Designing a minibinder against inosose dehydratase

This site asks a binder to solve two chemical problems at once. The target's strands, around Arg17 and Val160, offer backbone groups that need hydrogen-bond partners, while its neighbouring helices present hydrophobic side chains, such as Ile11, Val177 and Met184, that need covering. Charged residues, including Lys7 and Glu161, lie among them. The target is inosose dehydratase from a Clostridiaceae bacterium, and the binder has 64 residues.

Target sequence: MKSCIPKAKLIGADVMRVTGSSLMFRHEPHGPQIGALTKQFKEAIKIAEDYEIKLAVENHIDYTADEIMQLLENVDSPNFGVNFDTGNFLRLLDDPVRGMEILAPYVLAVHLKDLQVNIKEAKPTDWFFFSGVPVGQGLVDNQSLANILNKQNFTGFLAVEIDHPHADWKGREEEAVAQSVAGMKKIVGSLE

Starting binder: MKILYYLEEKDEDGNVVAEAASTTDEEIDLSELEDSNITVTVVIADEFVVRDPDVDRIIVYLLL

The two are predicted to dock like this:
């Protein structure tokens, strides 16, 4: 992470997305994890400030919106914010709309994704019971999320993401990407 | 013409732990950016598609 900050500056980036935790630690107590991340990001943000880089922690499949907000409050820097992934709170059964309402003032970048229930392939031992579908074709209310974020006058990147594609889309990746881009353009075109 | 630079750092398990993207009109000398765990992808297009087979992930940066 720290060694990547100068390189992000060299390519002319303003924001670097970082991850908070590994999925393997999701079931361990979160209080100590948030404490450790607070210390780590306080150190990293000093370096990022020197390079005029903002750090955006992604809501990965690890922490709720309230826990991410606690981390933001602990680090307490205008150069530390969120890379909001529109699907990842649903994977935790946390409400994405409430998550955006809490986090929108701190969002620096967005991963725009959509999810569907993975009934055909999910196993009890899997980490994920949802799989990626094109934006606009799943369970994530991306239009509401985008509208909330637009009220903050957001100007960062929107990155369309498909991870762990649904069985219906395996072997159709180019088609899924094209439909996600069309879905994103429809959402952006419908912003008030 | 826009050039998209996509920078990523992976951990020992192949997970992307840091990433950044930028659009620019200038070519950047990539020789100083090489590292065993840090890669740069360069795209000259209206859309930038990143496929990562290690984590089954596709991400698209759109140029406005």
């Amino acid at each position: 992470m720290k060694s990547c900050i100068p390189k992000a500056k060299l390519i002319g980036a303003d924001v670097m997305r970082v991850t908070g935790s590994s999925l393997m630690f999701r079931h361990e107590p979160h209080g100590p994890q948030i404490g450790a991340l607070t210390k780590q990001f306080k150190e990293a943000i000093k370096i990022a400030e020197d390079y005029e880089i903002k750090l955006a922690v992604e809501n990965h499949i690890d922490y709720t919106a309230d826990e991410i907000m606690q981390l933001l409050e602990n680090v307490d820097s205008p150069n530390f914010g969120v890379n909001f992934d529109t699907g990842n709170f649903l994977r935790l059964l946390d409400d994405p709309v409430r998550g955006m309402e809490i986090l929108a003032p701190y969002v620096l970048a967005v991963h725009l994704k959509d999810l569907q229930v993975n009934i055909k392939e999910a196993k009890p031992t899997d980490w994920f019971f949802f799989s990626g579908v094109p934006v606009g074709q799943g369970l994530v209310d991306n239009q509401s999320l985008a509208n909330i974020l637009n009220k903050q006058n957001f100007t960062g990147f929107l990155a369309v993401e498909i991870d762990h594609p649904h069985a219906d889309w395996k072997g159709r990746e180019e088609e899924a990407v094209a439909q996600s881009v069309a879905g994103m353009k429809k959402i952006v075109g419908s912003l008030e | 013409m826009k050039i998209l630079y996509y920078l990523e750092e992976k951990d020992e398990d192949g997970n992307v732990v840091a990433e950044a993207a930028s659009t620019t009109d200038e070519e950047i000398d990539l020789s100083e950016l090489e590292d065993s765990n840090i890669t740069v992808t360069v795209v000259i297009a209206d859309e930038f598609v990143v496929r990562d087979p290690d984590v089954d992930r596709i991400i698209v940066y759109l140029l406005l």

Every structure and binding effect described here comes from computation, not from measurement. The binder begins with its second and fifth strands paired against the target's strands. All changes are made in the binder, and each mutant is built on and compared with the baseline, the best design so far.

1. Leu7Ile + Glu34Val + Val60Ile. Leu7, in the first strand, rests on target Cys4, Lys7 and Ala8, and loop residue Glu34 grazes target Lys7. Val60, in the fifth strand, pairs with target Val160 and touches Val177. With these changes applied, binding is presumably maintained, and the baseline stays. Ile7 adds target Ile11, and Ile60 packs against Val160, but binder Ile59 loses target His111 and Ala159. Gains and losses may cancel.

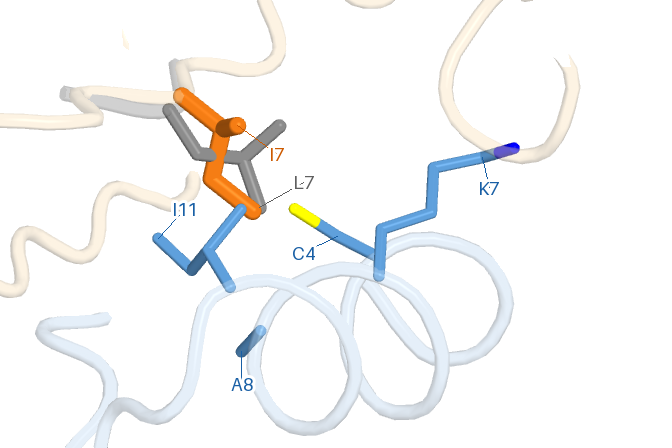
Leu7Ile beside target Cys4, Lys7, Ala8 and Ile11, with the old side chain gray, the new one orange and target residues blue. Each close-up shows one of several predicted models, with close polar atoms joined by dashes; the text follows the consensus of the predictions, so the two can differ.

2. Glu9Met + Ala20Phe + Arg57Tyr. Glu9 hydrogen-bonds to the backbone of target Met1 and touches Cys4. Ala20, in the second strand, sits on target Met16, and loop residue Arg57 forms a salt bridge with target Glu161. Once these changes are in the sequence, predicted affinity is lower, and they are dropped. No reliable binding arrangement emerges. Crowding by Phe20 and loss of the salt bridge are both plausible causes.

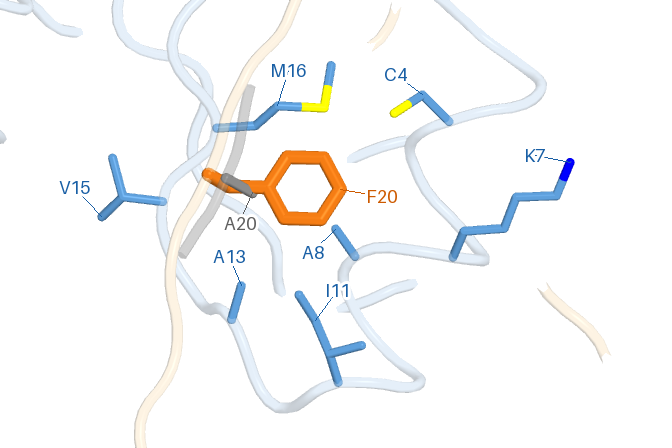
Ala20Phe with target Ala8, Ile11, Val15 and Met16.

3. Leu62Tyr. Leu62, in the fifth strand, lies against Val181 and Met184 on a target helix. One would expect this mutant to bind more tightly, and it becomes the baseline. Tyr62 keeps Met184 and gains a backbone hydrogen bond with target Leu158, while binder Val60 takes over Val181. Since the new bond uses main-chain atoms, the ring probably helps by seating the strand so that its pairing extends.

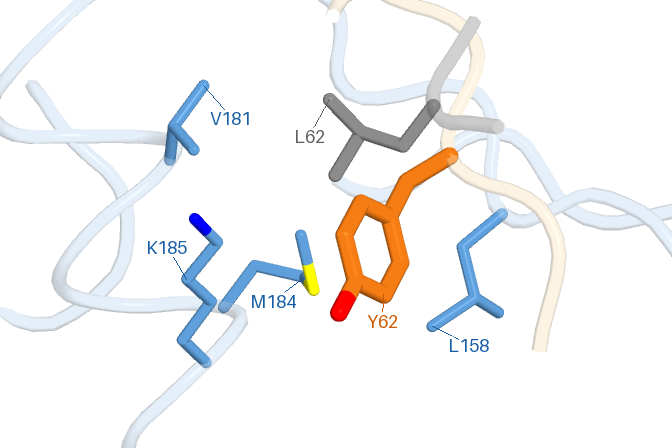
Leu62Tyr with target Leu158, Val181, Met184 and Lys185.

4. Val17Ile + Ser22Ala + Ile44Glu. In the second strand, Val17 pairs with target Thr19, and Ser22 hydrogen-bonds to the backbone of target Ile11 and Gly12. Loop residue Ile44 has no lasting target contact. With this set applied, binding is presumably enhanced, and all three changes carry forward. Ile17 preserves the pairing, Ala22 packs against target Ile11, Gly12 and Ala13, and binder Leu33 regains Ile11. Closer hydrophobic packing may outweigh the lost hydrogen bonding, although no change is tested alone.

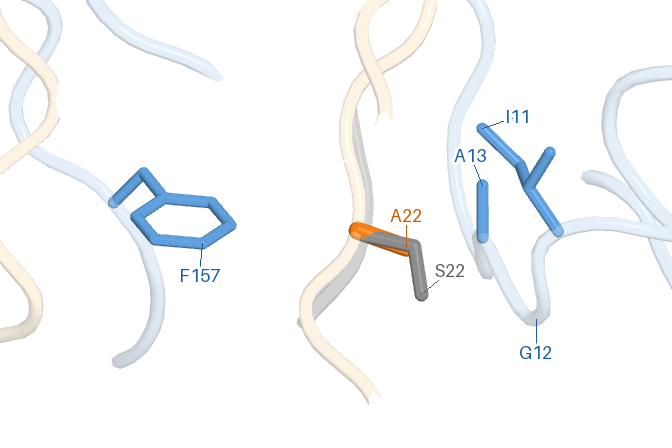
Ser22Ala with target Ile11, Gly12, Ala13 and Phe157.

5. Glu19Pro + Ala22Pro + Arg51Pro. All three positions lie in strands. Glu19 binds target Arg17 through both backbone pairing and a salt bridge, and hydrogen-bonds to His111. Ala22 covers target Ile11 to Ala13, and Arg51 pairs its charge with target Glu174. With these prolines in the sequence, computed affinity is far lower, so the baseline stays. The complex cannot be modelled with confidence. Proline lacks an amide hydrogen and restricts the backbone, so disrupted strands are the likely cause.

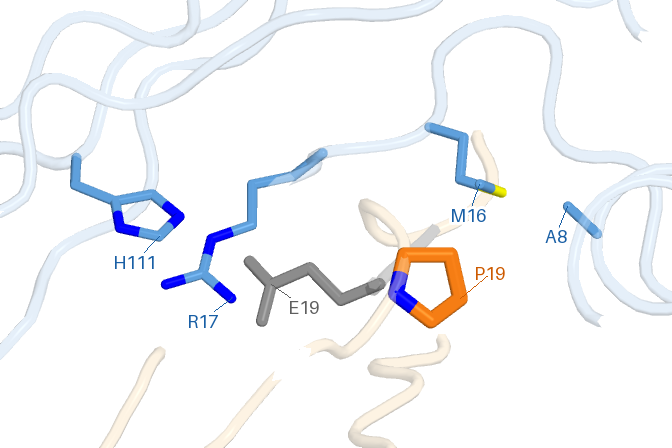
Glu19Pro with target Met16, Arg17 and His111.

6. Glu9Leu + Ile59Leu + Leu63Lys. Glu9 bonds to the backbone of target Met1. In the fifth strand, Ile59 touches target Ala159 and Glu161, and Leu63 touches target Gly156 and Phe157. One would expect tighter binding from this mutant, which becomes the baseline. Leu9 packs on target Cys4, while Leu59 keeps only Glu161 and Lys63 only Phe157. A nonpolar partner for Cys4 may help, but the contacts do not clearly explain the gain.

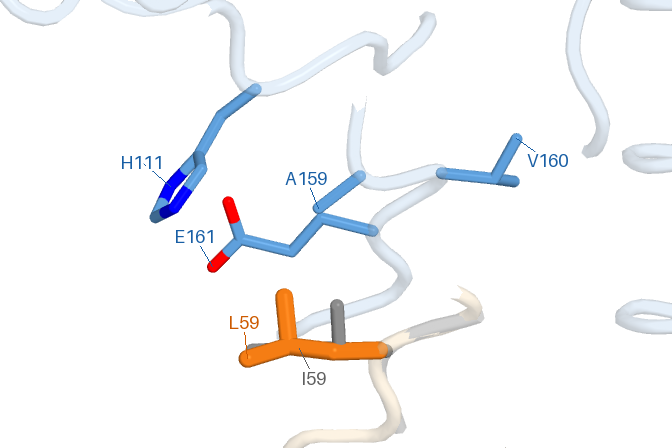
Ile59Leu with target His111, Ala159, Val160 and Glu161.

7. Leu9Glu + Glu47Ile + Asp56Gly. Leu9 rests on target Cys4. Glu47 and Asp56, both in loops, brush target Val181 and the stretch from Ile162 to Pro165, respectively. With these changes applied, binding is presumably reduced, and they are discarded. Glu9 recovers its bond to Met1, and the new loop residues remain peripheral, but binder Thr23, Val60 and Leu64 lose target Phe157, Val181 and Phe154, respectively. The result fits a preference for leucine at position 9, though either loop change could be responsible.

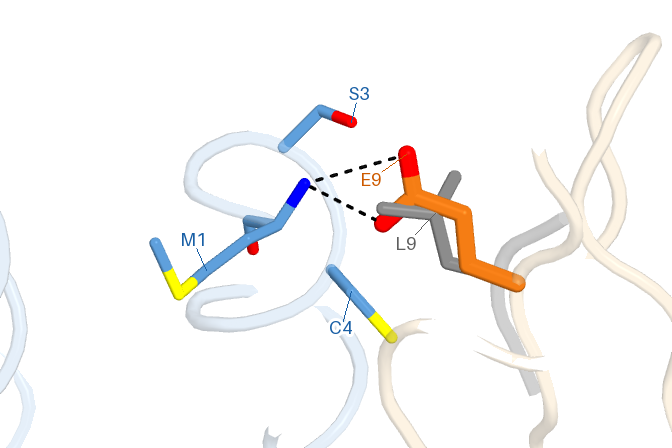
Leu9Glu with target Met1, Ser3 and Cys4.

8. Glu47Gly. This loop glutamate makes only glancing contact with target Val181. Once glycine is in the sequence, predicted affinity is far lower, and the baseline stays. Gly47 has no persistent target contact, and distant binder Leu64 loses its backbone bond to target Gly156. So faint an original contact hardly explains the size of the effect. Glycine may instead loosen a loop that helps position the binder's strands.

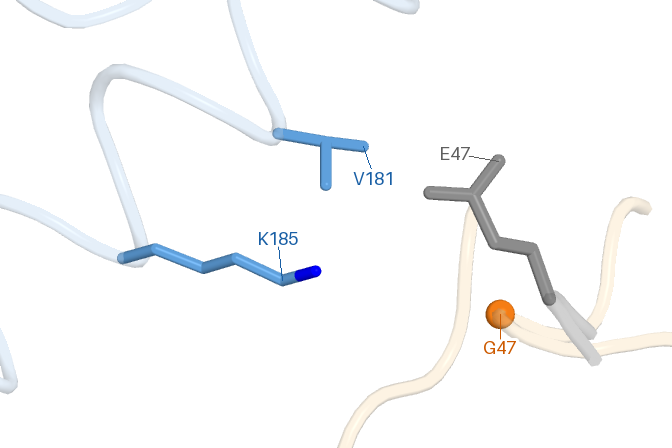
Glu47Gly with target Val181 and Lys185.

9. Ile38Ser + Leu59Glu + Lys63Glu. Ile38, in the third strand, covers target Cys4 and Lys7, while Leu59 lies on target Glu161 and Lys63 on target Phe157. One would expect this mutant to bind more weakly, and it is set aside. Ser38 hydrogen-bonds to Lys7, and Glu63 keeps Phe157. Glu59 hydrogen-bonds to target His111 but puts negative charge beside Glu161. Repulsion and lost hydrophobic cover probably cost more than the new bonds return.

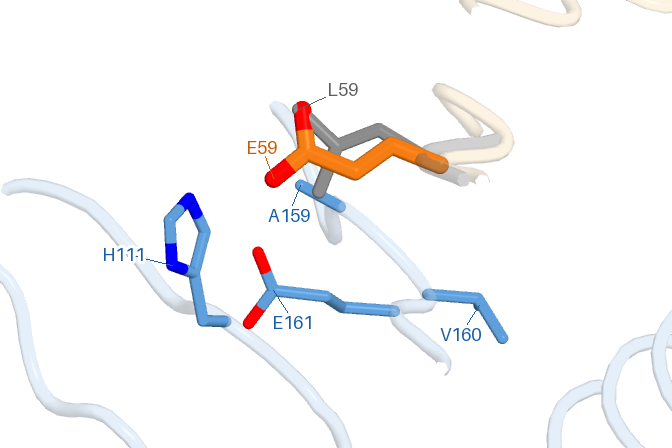
Leu59Glu with target His111, Ala159 and Glu161.

10. Ala22Pro + Leu59Phe + Tyr62Arg. Ala22 packs at target Ile11 to Ala13, Leu59 touches target Glu161, and Tyr62 pairs with target Leu158 while covering Met184. With this trio applied, binding is presumably much reduced, and the baseline stays. No trustworthy complex is predicted, as in mutant 5, which also carries Pro22. That proline is a suspect, but so are the added bulk at 59 and the charge brought to a hydrophobic patch at 62.

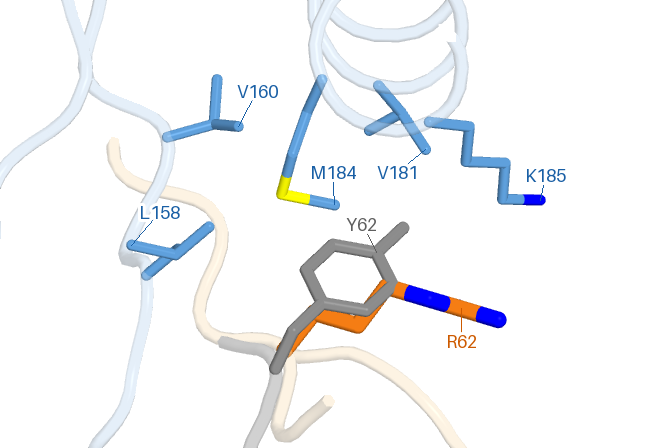
Tyr62Arg with target Leu158, Val181, Met184 and Lys185.

11. Ala22Asn + Val55Thr + Val60Ile. Ala22 lies against target Ile11 to Ala13, and loop residue Val55 has no regular target partner. Val60 pairs with target Val160 and touches Val181. Once these changes are in the sequence, modelled affinity is higher, and this becomes the baseline. Asn22 hydrogen-bonds to the backbone of Ile11, Ile60 packs against target Val160 and Val177, and Thr55 stays off the interface. Binder Val40 gains Ile11, although binder Glu19 loses its salt bridge to target Arg17. Polar and nonpolar fit may both improve, but Val60Ile also appears in the neutral mutant 1, so its share is uncertain.

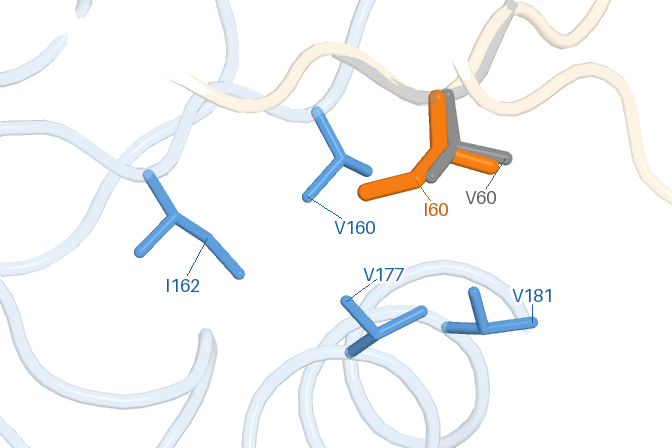
Val60Ile with target Val160, Ile162, Val177 and Val181.

12. Ile3Lys + Ser36Glu + Glu47Gly. Neither Ile3, in the first strand, nor loop residue Ser36 holds a target contact, and Glu47 only skims target Val181. One would expect far weaker binding, so the changes are dropped. None of the new residues engages the target steadily, and binder Leu7 and Ala18 both lose target Cys4. Given mutant 8, Gly47 could account for the decline by itself.

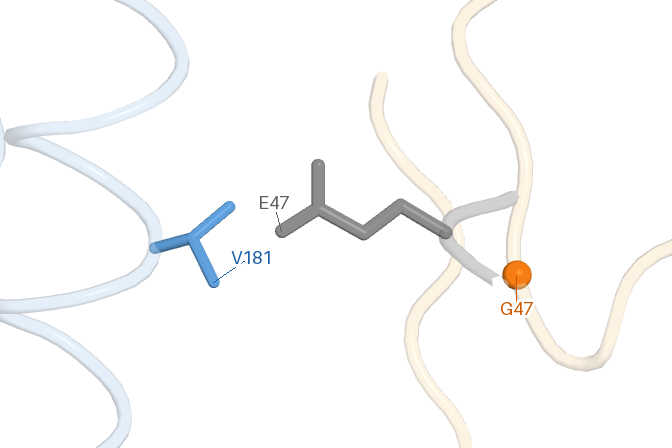
Glu47Gly with target Val181.

13. Ile17Tyr + Ala21Ser + Leu59Arg. Ile17 pairs with target Thr19, Ala21 lightly touches target Ile11, Ala13 and Phe157, and Leu59 rests on target Glu161. With these changes applied, binding is presumably greatly reduced, and the baseline stays. Tyr17 keeps the pairing, and Ser21 packs on Phe157. Arg59 forms a salt bridge with Glu161 but approaches the like charge of target Arg17, and binder Glu19 loses its bond to target His111. Together with mutant 9, this suggests that either charge meets repulsion at 59, though neither is tested alone.

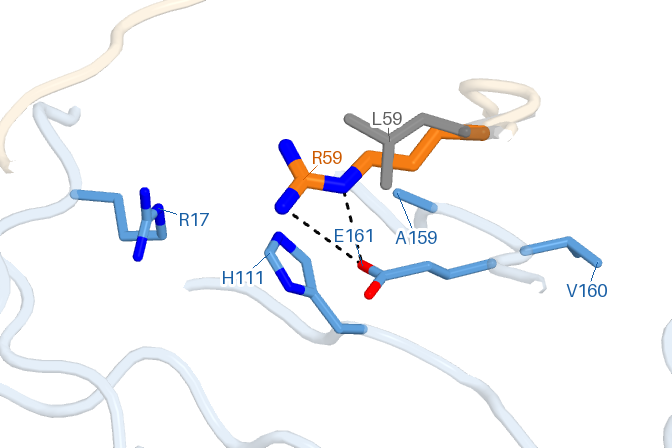
Leu59Arg with target Arg17, His111 and Glu161.

14. Glu47Gly. The change is now made alone on the current baseline, where Glu47 still just reaches target Val181. Once it is in the sequence, predicted affinity is again far lower, and it is not kept. Binder Ile38, Val40 and Arg51 lose target Lys7, Ile11 and Glu174, respectively. These losses differ from those in mutant 8, which fits an indirect effect on the binder's shape.

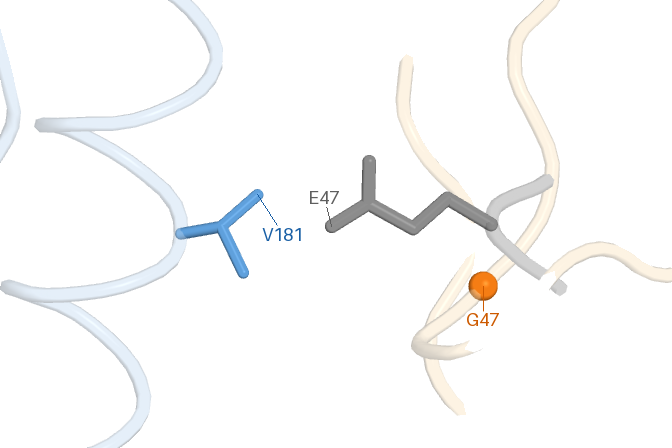
Glu47Gly beside target Val181.

15. Thr23Glu. Thr23, in the second strand, packs on target Phe157. One would expect this mutant to bind about as tightly, and the baseline stays. Glu23 keeps that contact, probably through its methylene groups, while small gains and losses elsewhere seem to balance.

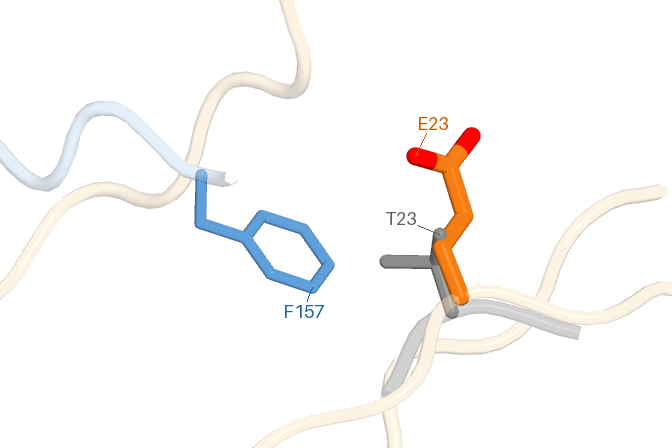
Thr23Glu with target Phe157.

The best design overall is mutant 11, which has a confidently modelled interface and is predicted to bind far better than the start. It carries Glu9Leu + Val17Ile + Ser22Asn + Ile44Glu + Val55Thr + Ile59Leu + Val60Ile + Leu62Tyr + Leu63Lys.

Final binder: MKILYYLELKDEDGNVIAEAANTTDEEIDLSELEDSNITVTVVEADEFVVRDPDTDRILIYYKL

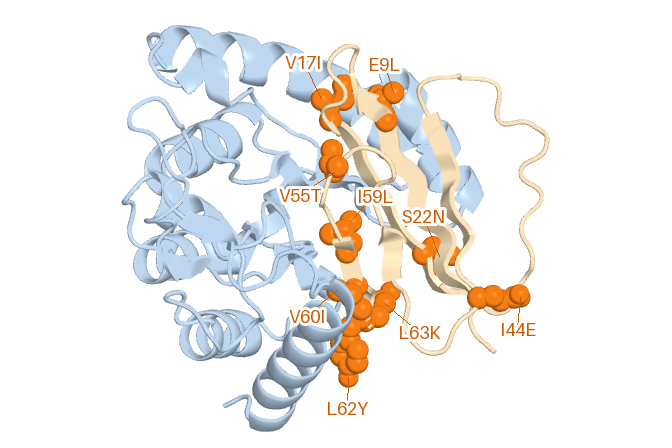
The whole final complex, with the target pale blue, the binder pale orange and side chains that differ from the start as orange spheres.

For this target, the predictions favor backbone pairing reinforced by hydrophobic packing. Binder positions 17 and 19 pair with target Thr19 and Arg17, and positions 58, 60, 62 and 64 pair with target Ile162, Val160, Leu158 and Gly156. Tyrosine at 62, against target Met184 and Val188, is the only gain traced to a single change. The favored design also has isoleucines at 58 and 60 over target Val177, and hydrophobic side chains at 5, 7, 9, 28, 33, 38 and 40 along the target helix from Cys4 to Ile11. Its polar anchors include binder Glu19 to target His111, Asn22 to the Ile11 backbone, Arg51 to Glu174 and Arg57 to Glu161.

The predictions lean toward a small residue at binder position 20, a small or hydrogen-bonding one at 22 and an uncharged aliphatic one at 59, while 23 accepts threonine or glutamate. They disfavor prolines in the strands and, most clearly, glycine at 47, even though that position lies at the very edge of the interface.